# Fitting a helical minibinder to RsfS

A phenylalanine sits on a loop of the ribosomal silencing factor RsfS from Chloroflexota, at a site that also takes in strand and helix surfaces. A 69-residue minibinder meets this site with two helices. Every structure and binding effect described here is predicted by computation, not measured.

Target sequence: MSTIKNYTERIEEGAKLAFDRAEEMQAQSIGHYVLTEEPKFADHFIILTVDSPRLMRAVSEEIKNALKKIQLNIHHEEGDRSSGWVLLDYGDLIIHVFAEEYREFYEIDSLLKDKGDLRGFIP

Starting binder: HMTKRERVILGMIAEYKRIKARGIKEYKARYQEMIEEGKSEEELKKYLDTAEEQVELLDEIIENLKKML

This is the structural model for those sequences.
Amino acid sequence: MSTIKNYTERIEEGAKLAFDRAEEMQAQSIGHYVLTEEPKFADHFIILTVDSPRLMRAVSEEIKNALKKIQLNIHHEEGDRSSGWVLLDYGDLIIHVFAEEYREFYEIDSLLKDKGDLRGFIP
Amino acid sequence: HMTKRERVILGMIAEYKRIKARGIKEYKARYQEMIEEGKSEEELKKYLDTAEEQVELLDEIIENLKKML
């Protein structure tokens, strides 16, 4: 019998679920960063890379579907597969899906490593 | 007149500005609670210093996005 998880627990589960589903679908360079010091403006960042617009759409949709099942509703979504960059904003969880050509150009991993902890990374 | 790429980048800038505004509102509310709880001056200063560091992170993200325009 399942119990209703609080928001913080659902955010933690959601971050892990997004990370695991991206890996299962063979996204690349998957990073999970957590800001540990209070105050935290967002707690979790998932950064992942895809090698095609088709995979970008598929990963983004799978993540949204999976998070909806654990009662995490998206706050805002920006970008799309034709632009080569998607942002999924769940409040305390932020997910970036990059086309390969944009991942290093933005330098987001370096910024997050400076202020937070790398919880997991798949090359 | 604006390209699709530019619209996406501007949207992401707006999104990070929203994240920043939300965080500022929340830390100010928490700071007031810490005063009411009797937290020490050292604890209060550390909290404000950490809040400033987080604002700087979000500002750096926003500035990096602006450079891509």

Initially, binder helix 1 crosses the target's strands at W85, L87 and H96, while helix 2 runs from target loop residues P39 and F41 to helical residues F105, Y106 and L111. Each variant is built on and compared with the baseline, the best design so far.

## 1. M12F and I24W

After M12F and I24W, the predicted affinity is about the same. On helix 1, F12 keeps methionine's contacts with target E78, W85 and V86 and adds G79 and L87, while W24, like isoleucine, touches target F41. The extra bulk brings no evident benefit, and neither replacement is kept.

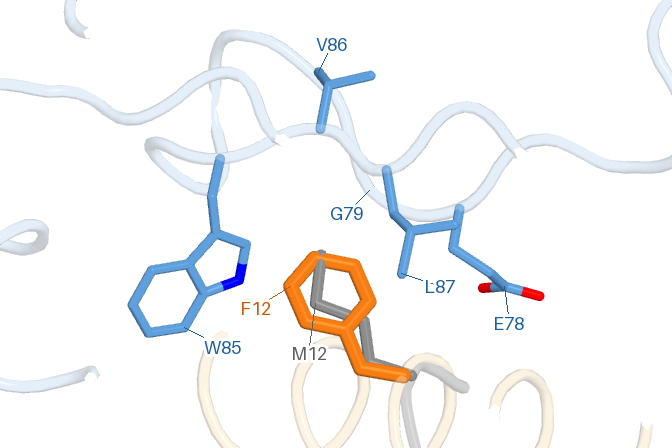
M12F beside target E78, W85 and L87, with the old side chain gray, the new one orange and target residues blue. Throughout, dashed lines are the polar contacts of just the one model drawn; the text follows the consensus of the predictions, so the two can differ.

## 2. M12Q

For the M12Q variant, the interface is predicted to bind far better. Glutamine gives up target E78 and V86 but lies against W85 and L87, hydrogen-bonding to both the backbone and side chain of W85. Its amide probably satisfies polar groups that methionine and phenylalanine cannot. M12Q enters the baseline.

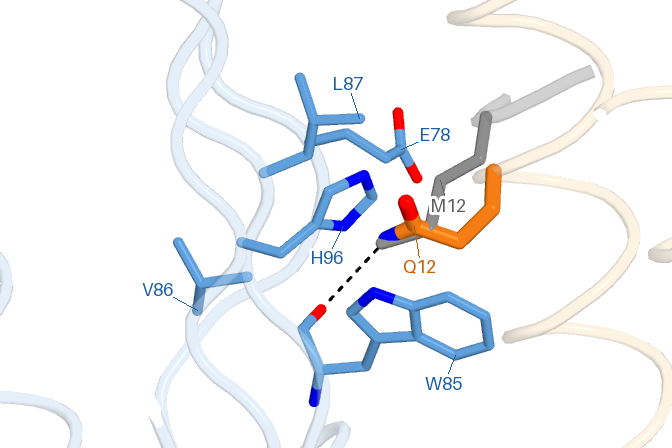
M12Q near target E78, W85, V86 and L87.

## 3. R5L, R22S and L57F

R5L, R22S and L57F together give a far looser modelled complex. Binder L5 rests on target Y102, and F57 on helix 2 reaches beyond target K115 to L35, F45, L111 and L112. Serine, however, cannot maintain the salt bridge from binder R22 to target D89. That loss may outweigh the added packing, though no replacement is isolated. The baseline stands.

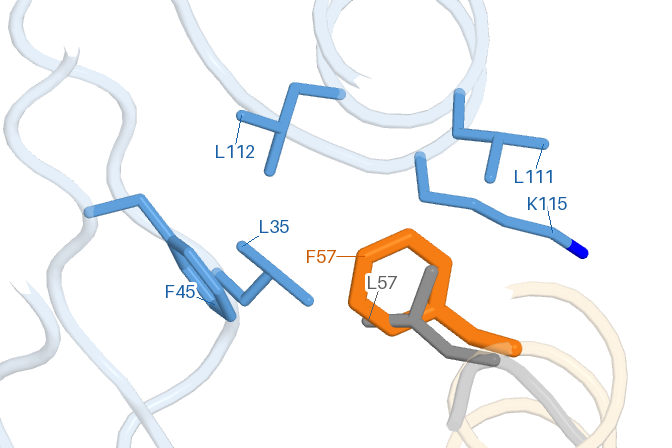
L57F among target L35, F45, L111, L112 and K115.

## 4. R22D, V55F and M68F

After R22D, V55F and M68F, the expected affinity is far lower, and the variant is dropped. No reliable binding arrangement emerges, so explanations are tentative. Aspartate would bring negative charge toward target D89, and the helix 2 phenylalanines might crowd target F41, W85 and F105, where valine and methionine fit.

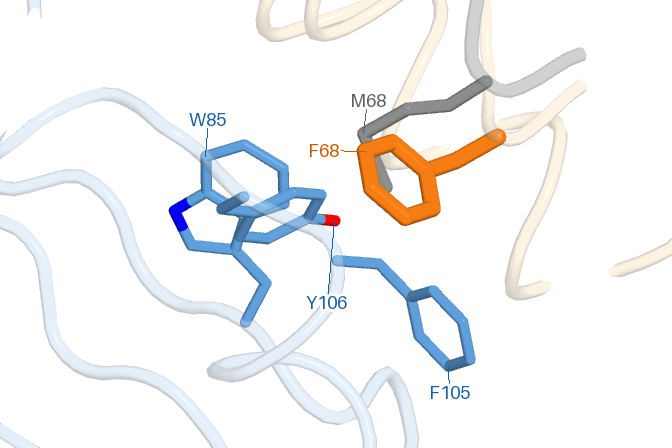
M68F with target W85, F105 and Y106.

## 5. I19R, R22T and Y27Q

For the I19R, R22T and Y27Q variant, computed binding is far worse. On helix 1, R19 takes over the salt bridge to target D89 and hydrogen-bonds to the backbone of target F41 and G91. Binder T22 loses steady contact, and position 27 shifts from target F41 to P39. Relocating the bridge apparently does not make up for the losses, and nothing is retained.

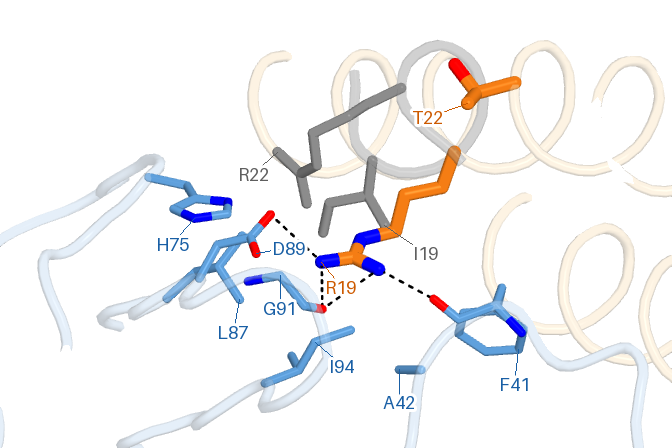
I19R and R22T near target F41, D89, G91 and I94.

## 6. L65K

L65K is predicted to make the complex far looser. Leucine, late in helix 2, lies against target W85, whereas lysine finds no lasting partner, and binder M68 also loses target F105. This aromatic patch seems to need a nonpolar neighbour, so leucine stays.

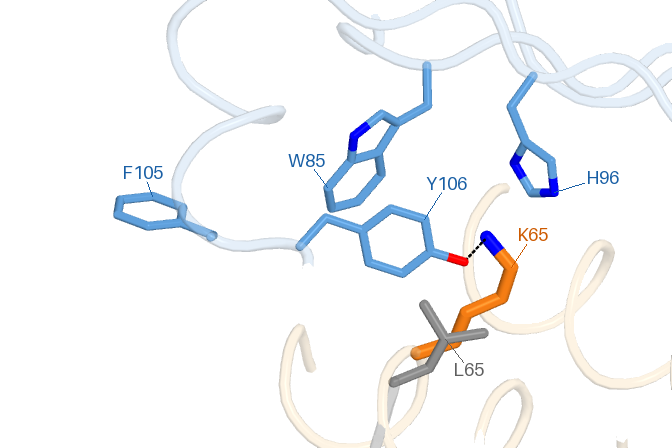
L65K beside target W85, F105 and Y106.

## 7. Q12M, Y16L and Y27F

After Q12M, Y16L and Y27F, the modelled affinity is far lower. Binder M12 forfeits the hydrogen bonds to target W85. Leucine at 16 loses tyrosine's packing against target F45, L87 and H96, and its hydrogen bond to H96. Binder F27 spreads across target P39, K40 and F41, apparently without compensating. The baseline is unchanged.

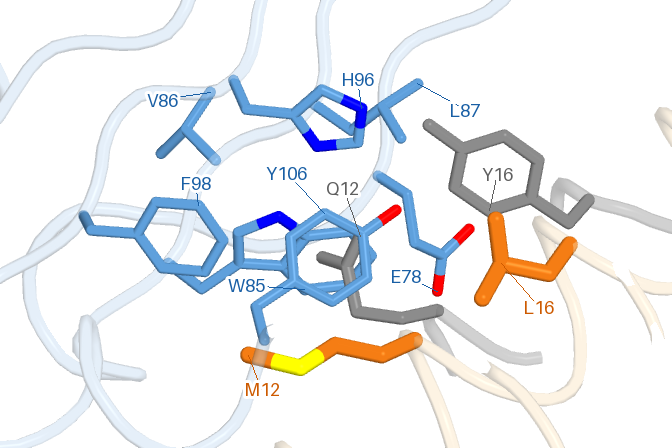
Q12M and Y16L near target W85, L87, H96 and F98.

## 8. R5M

For the R5M variant, the interface is expected to bind worse. Early in helix 1, methionine settles against target Y102, which arginine only grazes, while binder K4 loses target S83. The contacts do not clearly explain the decline. Arginine remains.

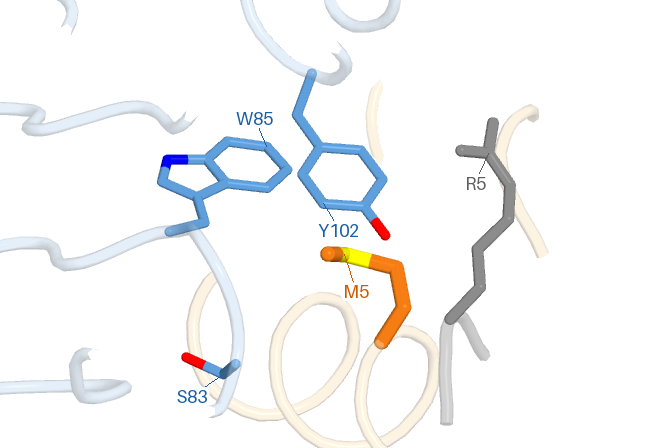
R5M with target S83, W85 and Y102.

## 9. E60Q

E60Q is probably indistinguishable from the baseline in predicted binding. Either side chain reaches from helix 2 to target L111, suggesting that charge matters little here. New hydrogen bonds elsewhere, to target H75 and the F41 backbone, bring no net gain, and glutamate stays.

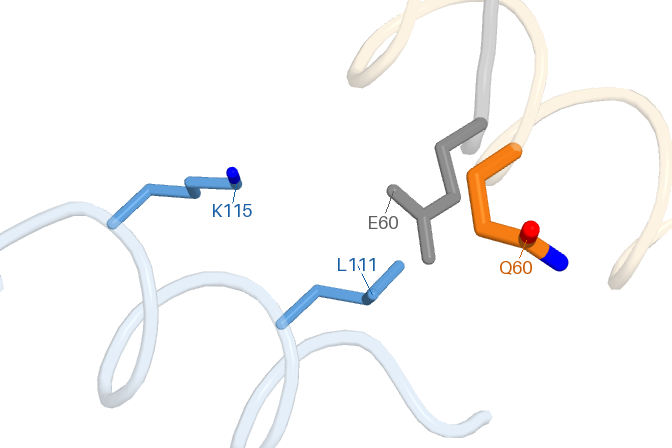
E60Q beside target L111 and K115.

## 10. R5S and Y16V

After R5S and Y16V, the computed affinity is far lower, and the binder cannot be placed with confidence. Valine lacks tyrosine's reach and its hydroxyl for bonding to target H96. This would fit variant 7, although removing binder R5 may also contribute. Both replacements are discarded.

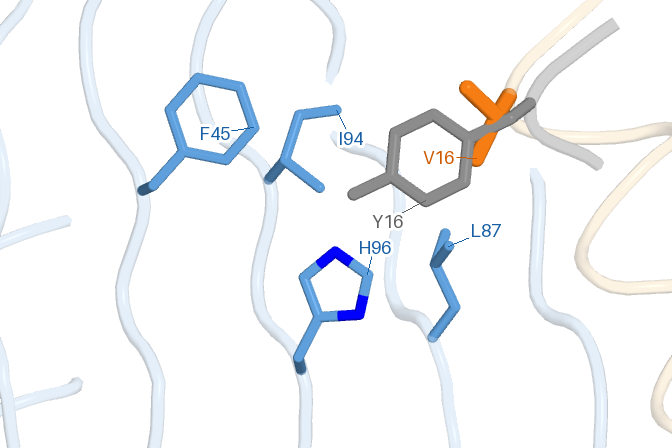
Y16V with target F45, L87, I94 and H96.

## 11. Q54N and I61M

For the Q54N and I61M variant, predicted binding is better. On helix 2, the shorter N54 keeps target F41, adds K40 and hydrogen-bonds to the P39 backbone. Where isoleucine only brushes target I108 and L111, flexible M61 fits against target F41, F45 and I108 and makes a backbone hydrogen bond with Y106. Either replacement could supply the gain, and both join the baseline.

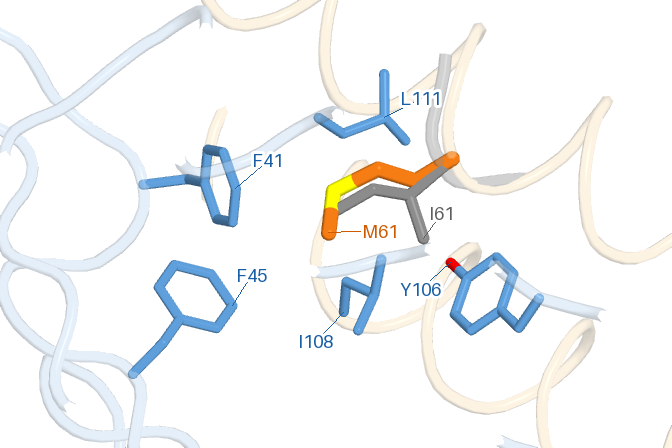
I61M among target F41, F45, Y106 and I108.

## 12. G23F, K45E and N64R

G23F, K45E and N64R are predicted to tighten the complex. On helix 1, F23 covers target P39, K40 and F41, where glycine has no steady contact. On helix 2, R64 retains asparagine's contact with target Y106, adds L111, and hydrogen-bonds to S110 and the backbone of Y106 and E107. Binder position 45 stays off the interface, so the other replacements are the likelier contributors. All three are carried forward.

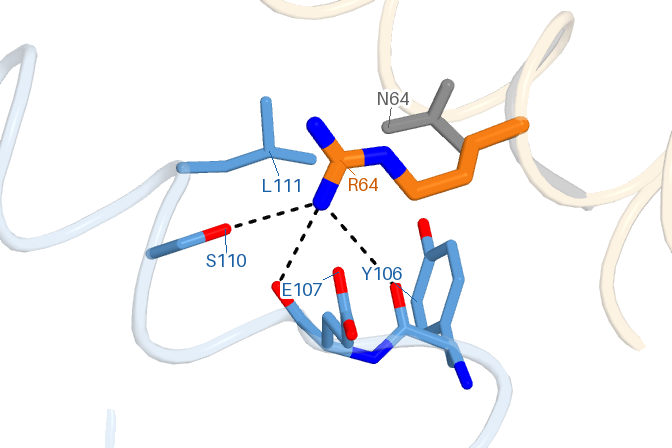
N64R beside target Y106, E107, S110 and L111.

## 13. A51V

After A51V, the expected affinity is essentially unchanged. Both side chains touch target P39 from helix 2, while binder Y27 loses its contact with that proline. The larger group seems to add nothing, and alanine stays.

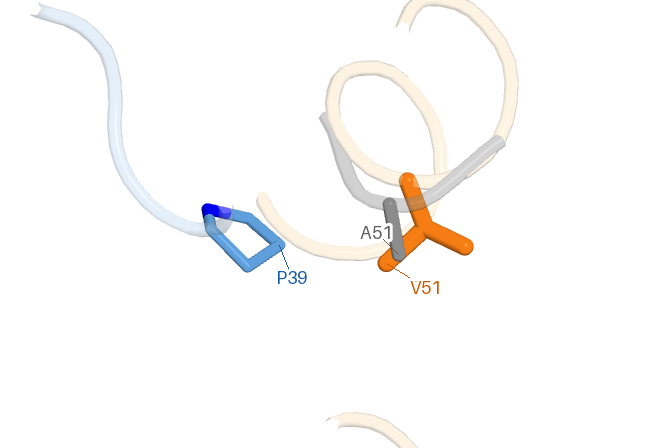
A51V next to target P39.

## 14. K46E

For the K46E variant, modelled binding is about the same. Reversing this helix 2 charge removes a salt bridge to target E37, suggesting that the pair contributes little, perhaps because water competes for it. The baseline keeps lysine.

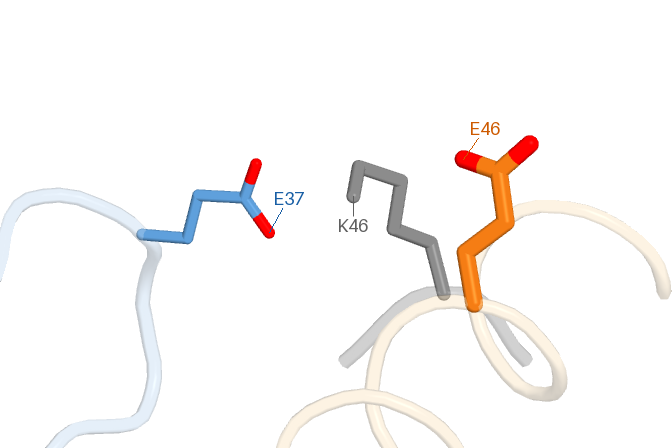
K46E next to target E37.

## 15. G11A and E15S

G11A with E15S is hard to distinguish from the baseline in computed affinity. On helix 1, alanine meets target E78, which glycine scarcely reaches. Serine hydrogen-bonds to E78 but gives up glutamate's contacts with target H76, L87 and D89. Relief of repulsion from D89 may offset the lost packing. Neither is adopted.

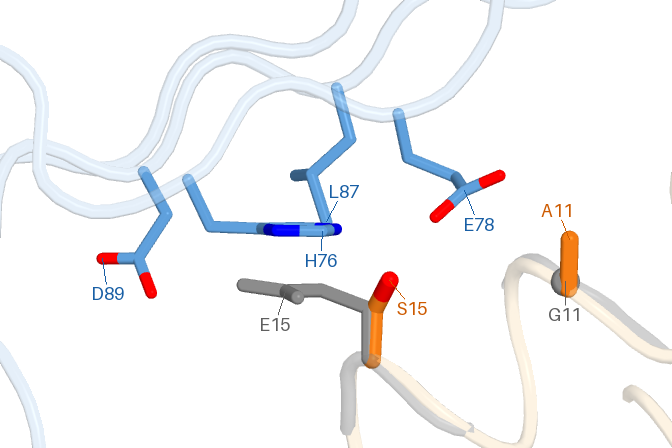
E15S and G11A near target H76, E78, L87 and D89.

## 16. N54E and L58M

After N54E and L58M, the predicted affinity is lower. Both helix 2 positions still touch target F41, but E54 loses the hydrogen bond to the target's P39 backbone while keeping that to F41. Charged glutamate cannot donate a hydrogen bond as asparagine does, a plausible cause, though L58M may share responsibility. The baseline holds.

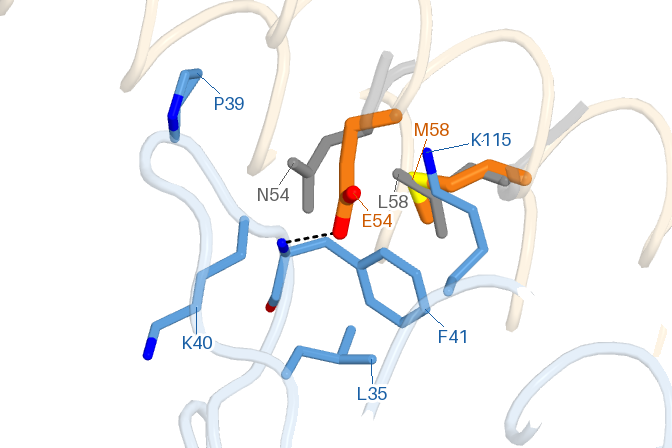
N54E and L58M beside target P39, K40 and F41.

## 17. G11N and Y47V

For the G11N and Y47V variant, the interface is expected to bind much as before. Binder N11 gains a hydrogen bond to target E78, and V47 takes tyrosine's place against target P39, which binder A51 no longer touches. These changes may be minor or may cancel, and neither replacement is kept.

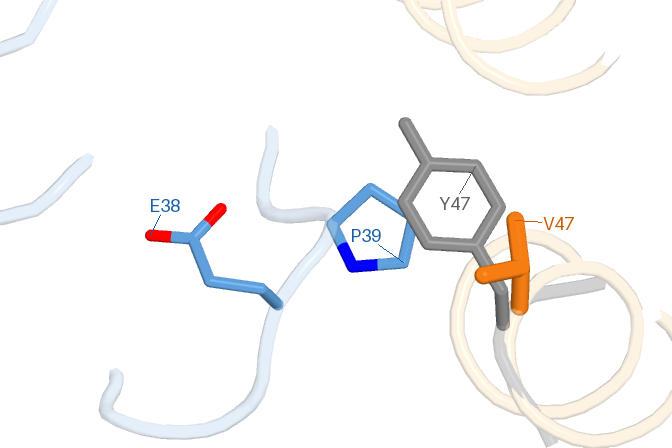
Y47V near target E38 and P39.

## The final design

The best design is variant 12, carrying M12Q, G23F, K45E, Q54N, I61M and N64R. It is predicted to bind far better than the start, with a confidently modelled interface.

Final binder: HMTKRERVILGQIAEYKRIKARFIKEYKARYQEMIEEGKSEEELEKYLDTAEENVELLDEMIERLKKML

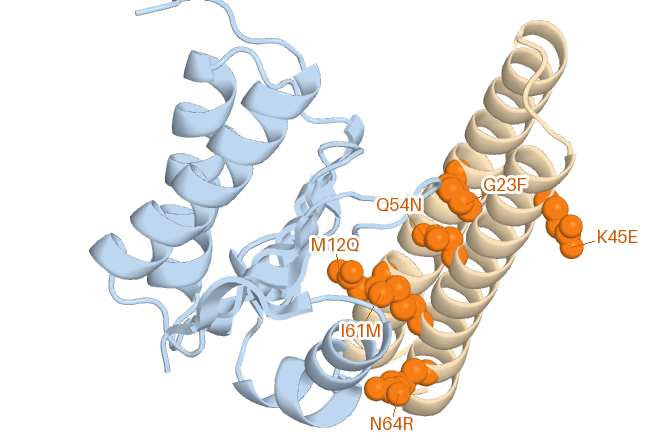
The final complex, with the target pale blue, the binder pale orange and side chains that differ from the start as orange spheres.

## What RsfS wants from a binder

Along the target's strands, the predictions favor side chains that combine packing with polar chemistry. Binder Q12 against target W85 is the clearest case, although its hydrogen bonds do not persist in the final model. Binder Y16 at target H96 and R22 at target D89 also appear important, but neither is replaced alone.

Around target F41, the predictions favor an aromatic ring at binder position 23, a short amide at 54 and a flexible nonpolar chain at 61, all gains made in combination. Near target Y106 and W85, they favor a hydrogen-bonding arginine at binder position 64 and leucine at 65.

They disfavor lysine at binder position 65, methionine in place of R5 and possibly glutamate at 54, while tolerating the replacements tried at 11, 15, 46, 47, 51 and 60. Added bulk or contact alone does not reliably improve predicted binding, particularly when an existing polar interaction is given up.